The target is a BlaI/MecI/CopY family transcriptional regulator from Bacillota.

Target sequence: MAKHIVLSDGEWKLMKLLWENHPMTLGDMVEAMQDDTAWSKGTIFTMLRRMSTKGVIRMDDSGKYQQYYPVLQKEEAEQAETRSFLERVYDGSVGMMLSAMAHECKLSKSEIDELYEIIREAREEEK

Starting binder sequence: DDAAAFAGFLRYLSIMYGDDVVALVTAGDDDDDDGDEATTERSRRLLRKYAILHFRRVVKVLRNQ

Backbone model:
Amino acid sequence: MAKHIVLSDGEWKLMKLLWENHPMTLGDMVEAMQDDTAWSKGTIFTMLRRMSTKGVIRMDDSGKYQQYYPVLQKEEAEQAETRSFLERVYDGSVGMMLSAMAHECKLSKSEIDELYEIIREAREEEK
Amino acid sequence: DDAAAFAGFLRYLSIMYGDDVVALVTAGDDDDDDGDEATTERSRRLLRKYAILHFRRVVKVLRNQ
């Protein structure tokens, strides 16, 4: 269940803090977030509770302050986001993704050919 | 459409690599070119780098299906 959870934008920000520095108290997380969002302490607490219920973090209640730890691995979250992105935006089509990037990024023919080569190399590694 | 798909890609880059990366890869895409071709060249190189990383991640996800 937690293996395929796609995080909201706000949850991503909190998870990144915890992957880089854990444990953190609620106060630590409020301080770290103050330049990035206008979220109140209560909002962050509500998010942490929901994230704990979802199993992406855990809370240690053994000391003076509650301390939060990541449970979802960064690599797992990245894989889930990559899958979600491909399915939502490109309907699972690498060709659509390449076409969109070629159009919007004004990539040259050689740049497009290089991206296509990545797909071919991946197929050969699979064998 | 292509514009919406590209906006989604930029959001993905922001999530994966940070807003600083998005700022760098989009610095030279404005059609109000200031004549700074070095900035445009760097932005295109960076966008290609992250596009390559993104394609490699997509392939890895598809293989693990």

All structures and binding effects described here are computed predictions, not experimental measurements.

## Trial 1

With the binder swaps G35->V/F55->V/Q65->N, predicted affinity increases. In the binder's third helix, F55 lies against the target's hydrophobic M97, L98, M101, L115, I118 and I119. The smaller valine keeps M97, L98 and L115, so this patch apparently does not require an aromatic ring. Loop position 35 has no lasting contact before or after, and position 65 only grazes the target's R83. The contacts do not explain the gain, and no single swap can take the credit. All three carry forward into the running best.

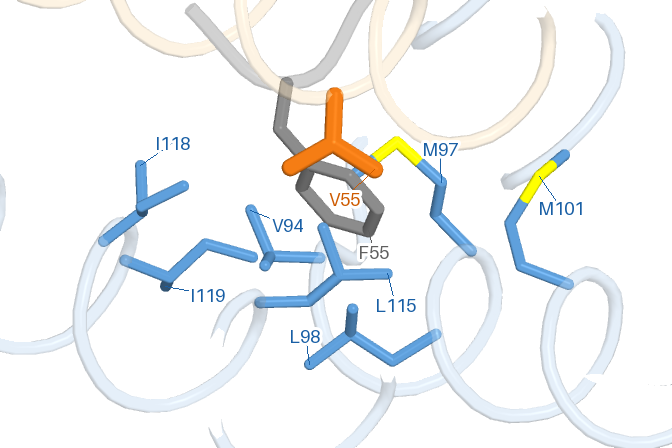
F55->V beside the target's M97, L98, M101 and L115, with the old side chain in gray, the new one in orange and target residues in blue. Only one of the repeated predictions is pictured each time, with dashes for its possible hydrogen bonds; the description keeps to bonds found in a majority of the models.

## Trial 2

The variant Y12->S/Y17->I/L47->I is predicted to bind much worse, and it cannot be placed on the target with confidence. In the running best, Y12 of the first helix rests on the target's E81, T82 and F85 and hydrogen-bonds to T82. Serine retains a hydroxyl but lacks the ring and the reach, making it a plausible cause. However, the binder's L47 touches the target's C105, and Y17, though without a steady target contact, could matter to the fold. None of the swaps is kept.

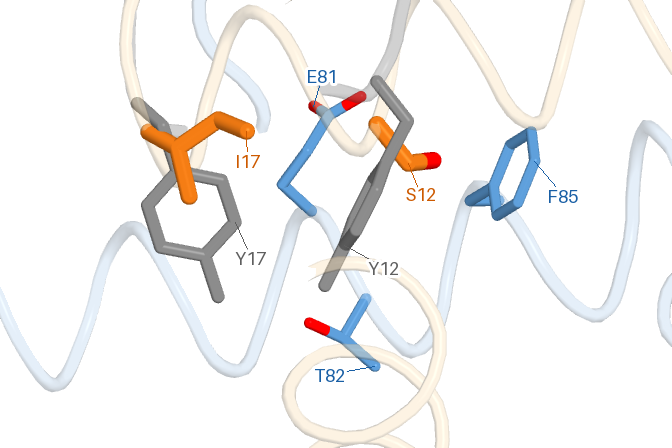
Y12->S/Y17->I, with the variant overlaid on the earlier design's pose, near the target's E81, T82 and F85.

## Trial 3

D29->N leaves predicted affinity essentially unchanged. The swap removes a negative charge from a binder loop, where neither residue makes sustained contact with the target. Elsewhere, the binder's D2 gains contact with the target's E104, and the binder's V61 loses a backbone hydrogen bond to the target's R83, with no evident net effect. The running best keeps D29.

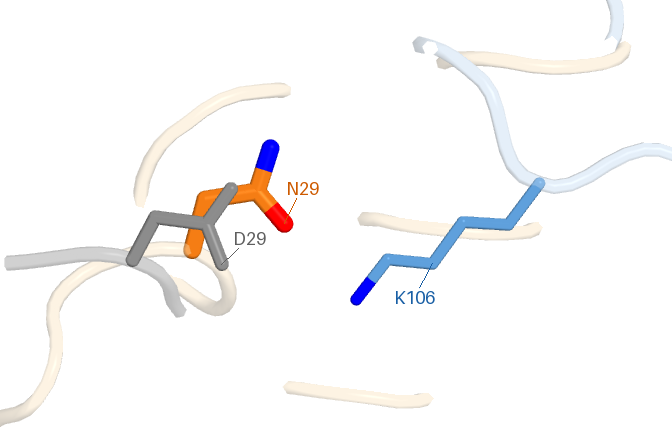
D29->N, shown with the target's K106.

## Trial 4

Predicted affinity decreases sharply with F9->I/M16->F/V58->A, and the placement of the binder becomes uncertain. All three original residues sit in the interface: F9 against the target's F85 and M101, M16 against E78 and E81, and V58 against T82, L86 and M97. Isoleucine and alanine may leave hydrophobic surface uncovered, while a rigid phenylalanine may not fit where flexible methionine does. These possibilities cannot be separated, and the variant is dropped.

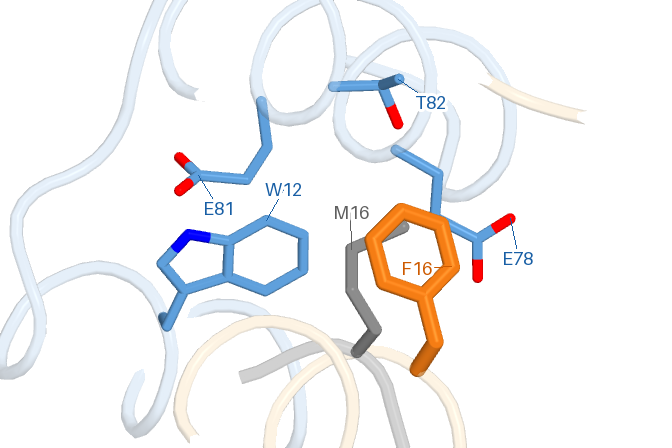
M16->F among the target's W12, E78, E81 and T82.

## Trial 5

Y12->H/M16->N/H54->A brings a large decrease in predicted affinity, with no reliable bound arrangement. The swaps put shorter, more polar side chains at binder positions 12 and 16, which cover the target's helix from E78 to F85. They also remove the H54 ring, which lies against the target's F85 and M101. Thinning these neighboring contacts together probably costs too much packing. The running best stands.

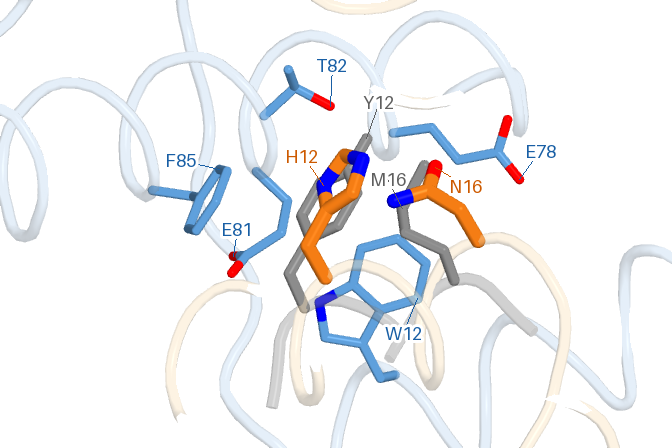
Y12->H/M16->N beside the target's W12, E78, E81, T82 and F85.

## Trial 6

With I15->F/R57->H, the binder is predicted to bind worse, and its position on the target is doubtful. The original I15 nestles against the target's W12 and E81 and makes a backbone hydrogen bond to K16, an arrangement that a larger ring could disturb. The binder's R57 forms a salt bridge with the target's E78, which a shorter, mostly neutral histidine is unlikely to reproduce. Either swap could be responsible, and neither is retained.

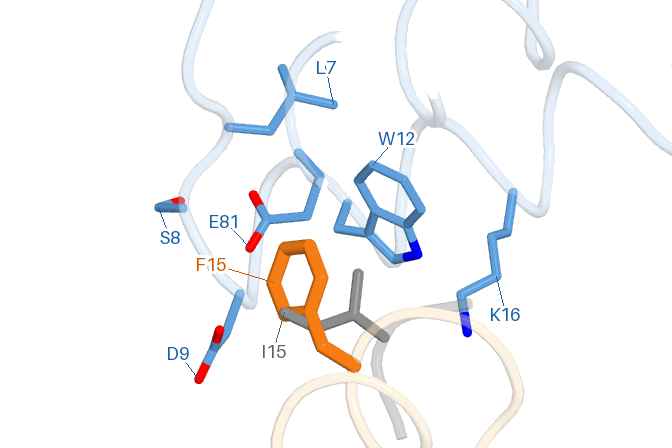
I15->F near the target's D9, W12, K16 and E81.

## Trial 7

A5->R produces a large increase in predicted affinity. Alanine, near the start of the binder's first helix, only brushes the target's V89 and Y90, whereas arginine settles against V89. Arginine's long hydrocarbon stem can cover nonpolar surface while its charged tip stays exposed, which may be the benefit here. Elsewhere, the binder's R48 gains a salt bridge with the target's E114, and some third-helix packing is lost. As the only swap, R5 earns the credit and joins the running best.

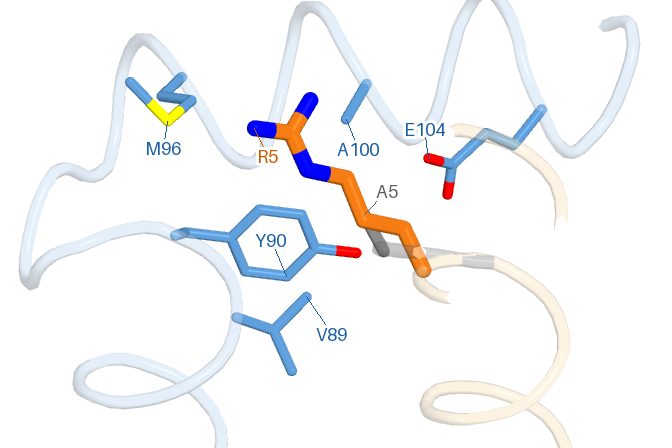
A5->R with the target's V89, Y90, A100 and E104.

## Trial 8

For Y12->F/L24->E/N64->L, predicted affinity decreases. Phenylalanine preserves the packing on the target's E81, T82 and F85, but without tyrosine's hydroxyl it loses the hydrogen bond to T82. The salt bridge from the binder's R48 to the target's E114 also goes. Binder positions 24 and 64 have no steady target contact in either form. The missing hydroxyl is a natural suspect, although a new charge at position 24 could unsettle the binder's second helix. The swaps are set aside.

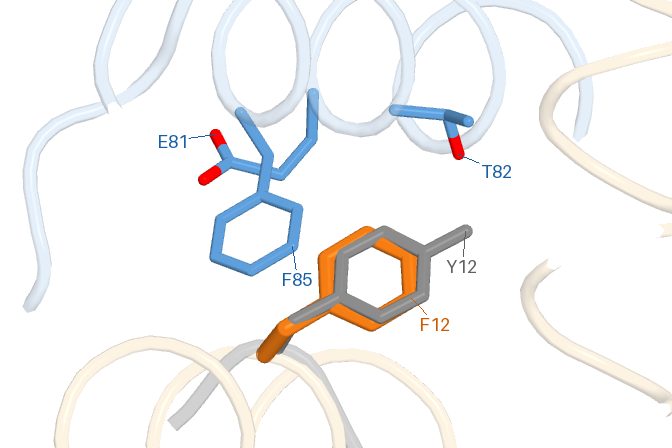
Y12->F against the target's E81, T82 and F85.

## Trial 9

The combination Y12->I/I15->V/L47->F is predicted to bind far worse, and no dependable model of the complex emerges. Isoleucine at 12 offers neither the ring that meets the target's F85 nor the hydroxyl that bonds to T82. Valine at 15 has less surface for the target's W12, and phenylalanine at 47 adds bulk where leucine meets the target's C105. Simply staying hydrophobic does not seem sufficient across these positions. The running best is unchanged.

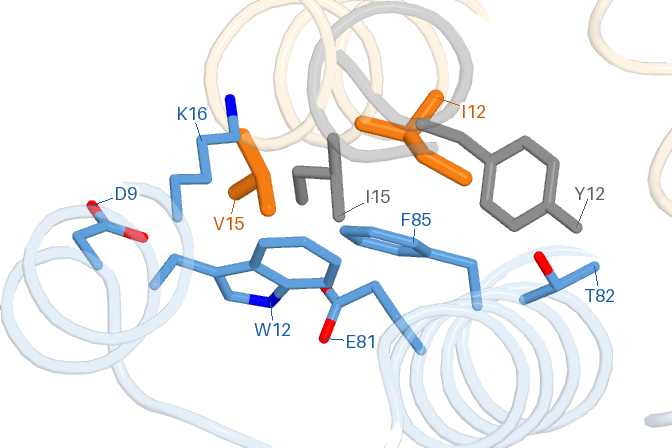
I15->V/Y12->I near the target's W12, K16, E81, T82 and F85.

## Trial 10

G8->M/R48->A is predicted to bind better. Glycine at 8 scarcely reaches the target's F85, while methionine lies against V89 and is also a better helix former. Alanine at 48 still touches the target's E111 but gives up arginine's salt bridges to E111 and E114. Meanwhile, the binder's R5 gains packing on the target's Y90 and E104, along with a salt bridge to E104. A better-seated first helix may outweigh the lost charge pairs, though neither swap is tested alone. Both enter the running best.

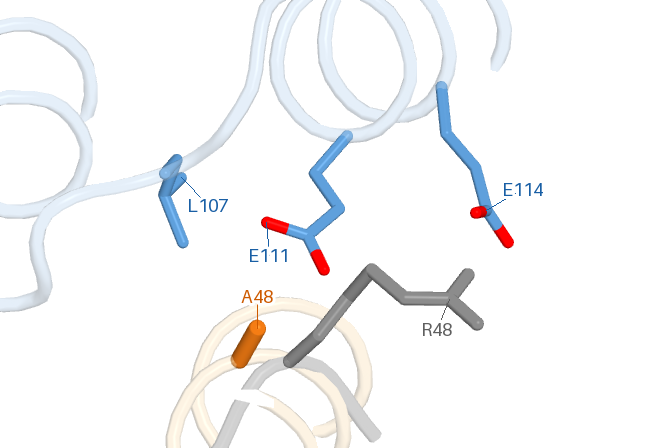
R48->A beside the target's L107, E111 and E114.

## Trial 11

Predicted affinity holds steady with D2->A. The binder's D2 sits close to the target's E104, a pairing of like charges, and alanine replaces this with simple packing. That looks favorable, but repulsion at an exposed helix end may be weak to begin with. D2 stays.

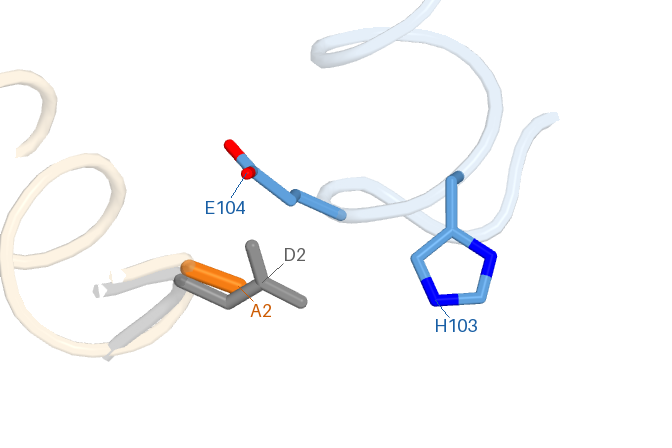
D2->A near the target's H103 and E104.

## Trial 12

N64->L makes no appreciable difference to predicted affinity. Asparagine, at the end of the binder's third helix, has no lasting target contact, and leucine only skims the target's Q79. The swap is not adopted. Its neutrality here suggests that the decrease in trial 8 came from Y12->F, L24->E or both.

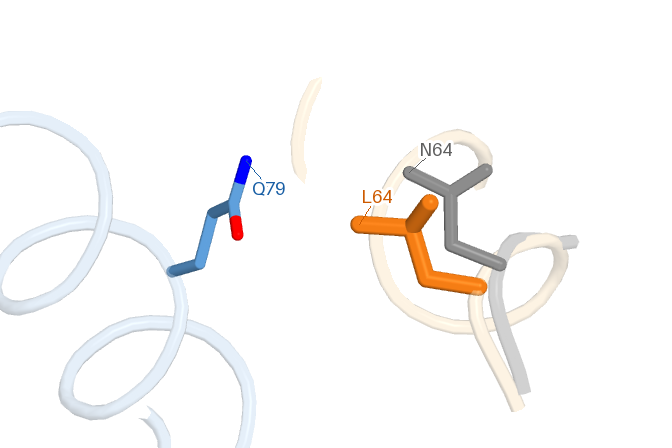
N64->L next to the target's Q79.

## Trial 13

With Y12->F/M16->L/A48->R, predicted affinity decreases steeply. F12 again lacks the hydrogen bond to the target's T82, and L16 keeps contact with E81 but no longer reaches E78. R48 touches the target's L107 and regains a salt bridge to E111. However, the binder's R5 and R11 lose their salt bridges to the target's E104 and E81, respectively. The pattern suggests a loosened first helix, and the variant is discarded.

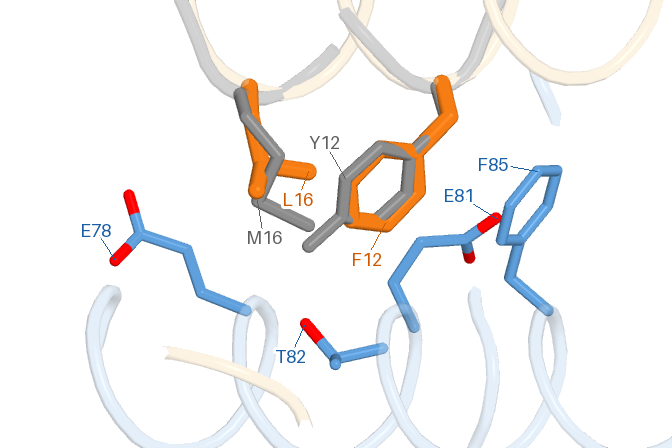
Y12->F/M16->L along the target's E78, E81, T82 and F85.

## Trial 14

On its own, M16->A is predicted to bind much worse. Methionine lies along the target's E78 and E81, whose side chains have nonpolar stems beneath their charged tips, and alanine holds on to neither. Farther along the same binder helix, F9 loses the target's F85 and R5 loses E104. M16 therefore seems to help seat the whole helix, and it remains in the running best.

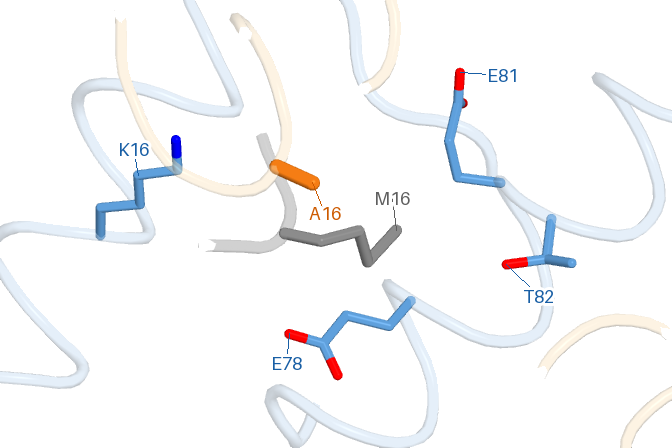
M16->A with the target's K16, E78, E81 and T82.

## Trial 15

The swaps D2->A/A48->R/R63->I leave predicted affinity about where it was. A2 removes the like-charge pairing with the target's E104, and R48 adds contact with L107 and a salt bridge to E111. I63 exchanges a salt bridge to the target's E125 for packing on A122. These effects may each be small, or they may cancel. Nothing is carried forward.

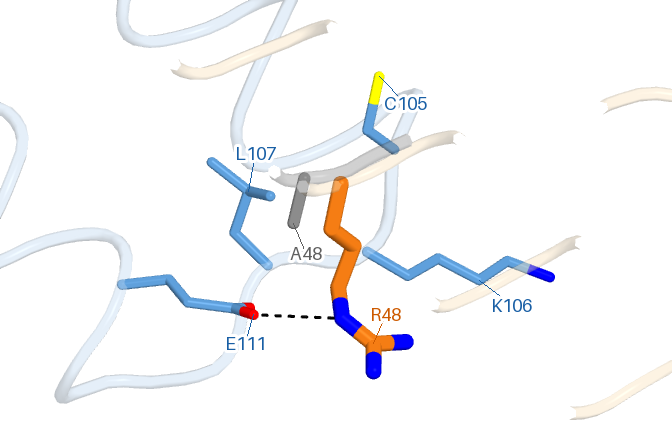
A48->R near the target's C105, K106, L107 and E111.

## Trial 16

Predicted affinity decreases with S14->N/A51->L. Serine at 14 makes a backbone hydrogen bond to the target's K16, which asparagine hardly touches. Leucine at 51 trades alanine's contact with the target's C105 for M101, L107 and L115. That seems a good hydrophobic match, yet the binder's F9 loses C105 and its R5 loses the salt bridge to the target's E104. The added bulk may displace the first helix, or the lost hydrogen bond may be to blame. Both swaps are left behind.

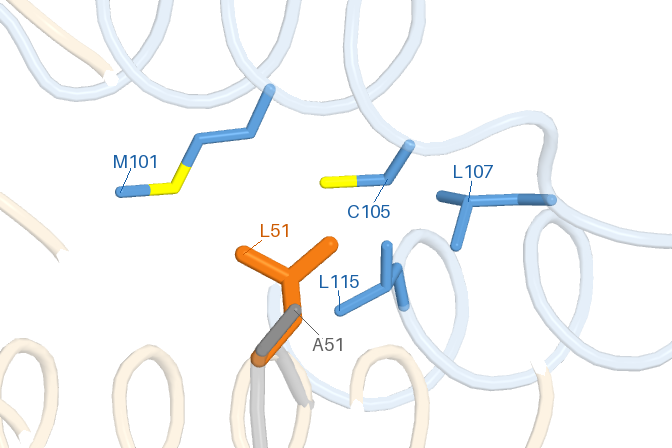
A51->L among the target's M101, C105, L107 and L115.

## Trial 17

M16->E causes a large decrease in predicted affinity. Packing on the target's E78 and E81 gives way to a negative charge close to E78. As with alanine, the binder's F9 and R5 lose their hold on the target's F85 and E104. Repulsion probably contributes, but the alanine result suggests that lost packing is costly enough by itself. M16 is retained.

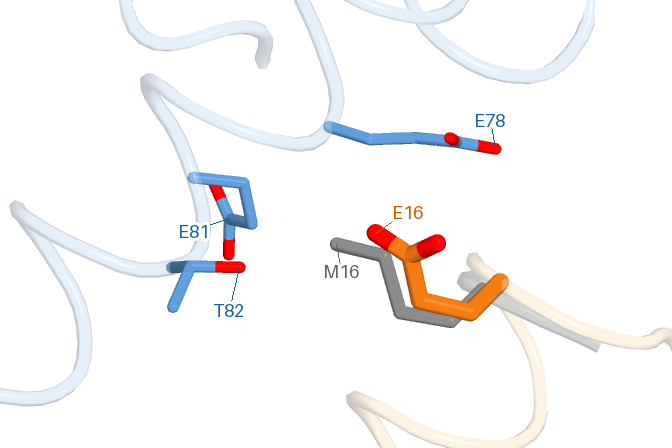
M16->E facing the target's E78, E81 and T82.

## Trial 18

The pair Y12->F/A48->R is predicted to bind worse. F12 keeps its packing without the hydrogen bond to the target's T82, while R48 contacts L107 and pairs with E111. The binder's R44 also loses its contact with the target's K106. Since A48->R belongs to a neutral combination in trial 15, the missing hydroxyl is the likelier cause. Trial 13 differs only by M16->L and fares worse still, so even leucine appears a poor substitute for methionine. Neither swap is kept.

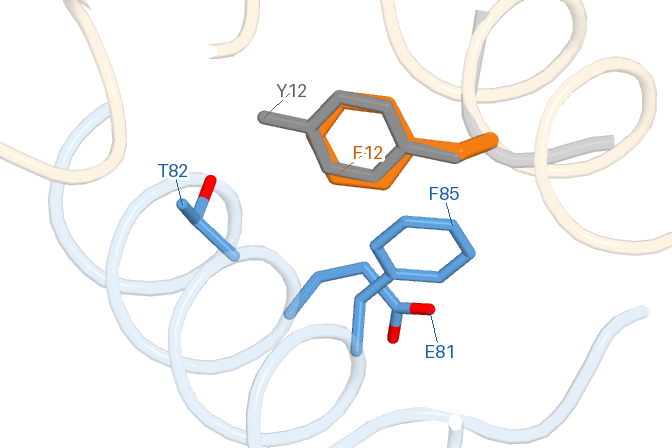
Y12->F beside the target's E81, T82 and F85.

## The best design

The best design overall comes from trial 10 and carries A5->R/G8->M/G35->V/R48->A/F55->V/Q65->N. It is predicted to bind much better than the starting binder, and its interface is modelled with confidence.

Final binder sequence: DDAARFAMFLRYLSIMYGDDVVALVTAGDDDDDDVDEATTERSRRLLAKYAILHVRRVVKVLRNN

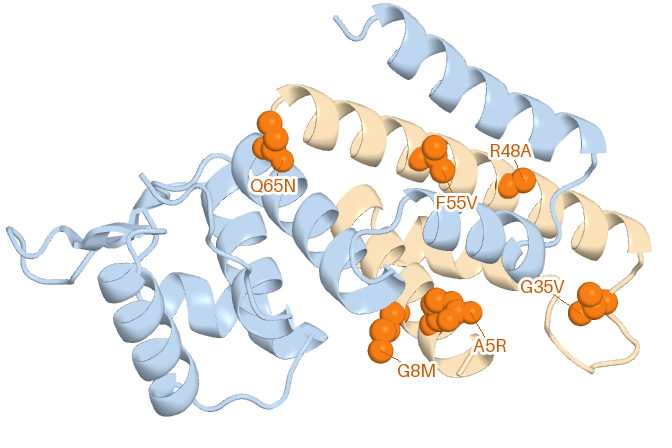
The final complex, with the target in pale blue, the binder in pale orange and the side chains that differ from the start as orange spheres.

## What this target wants from a binder

The predictions favor a closely fitted first helix. The clearest single-swap evidence supports arginine at binder position 5, where it covers the target's V89 and Y90 and can pair with E104, and methionine at 16, whose long, flexible, uncharged side chain lies along the target's E78 and E81. Combined swaps point to tyrosine at 12, with a ring for the target's F85 and a hydroxyl for T82. They are also consistent with keeping the binder's hydrophobic M8, F9 and I15.

On the third helix, the favored design places modest nonpolar side chains at 47, 51, 55 and 58 against the target's C105, L115, M97 and L86. The binder's H54 meets the target's F85, and its R57 pairs with the target's E78, though none of these positions is tested alone. Salt bridges from binder positions 48 and 63 appear dispensable, and the swaps tried at 2, 29 and 64 make little difference by themselves.

The predictions argue against shortening position 16 or making it acidic, against removing the ring or hydroxyl at 12 and, more tentatively, against added bulk at 15 or 51. A new contact seems worthwhile only if the first helix stays seated.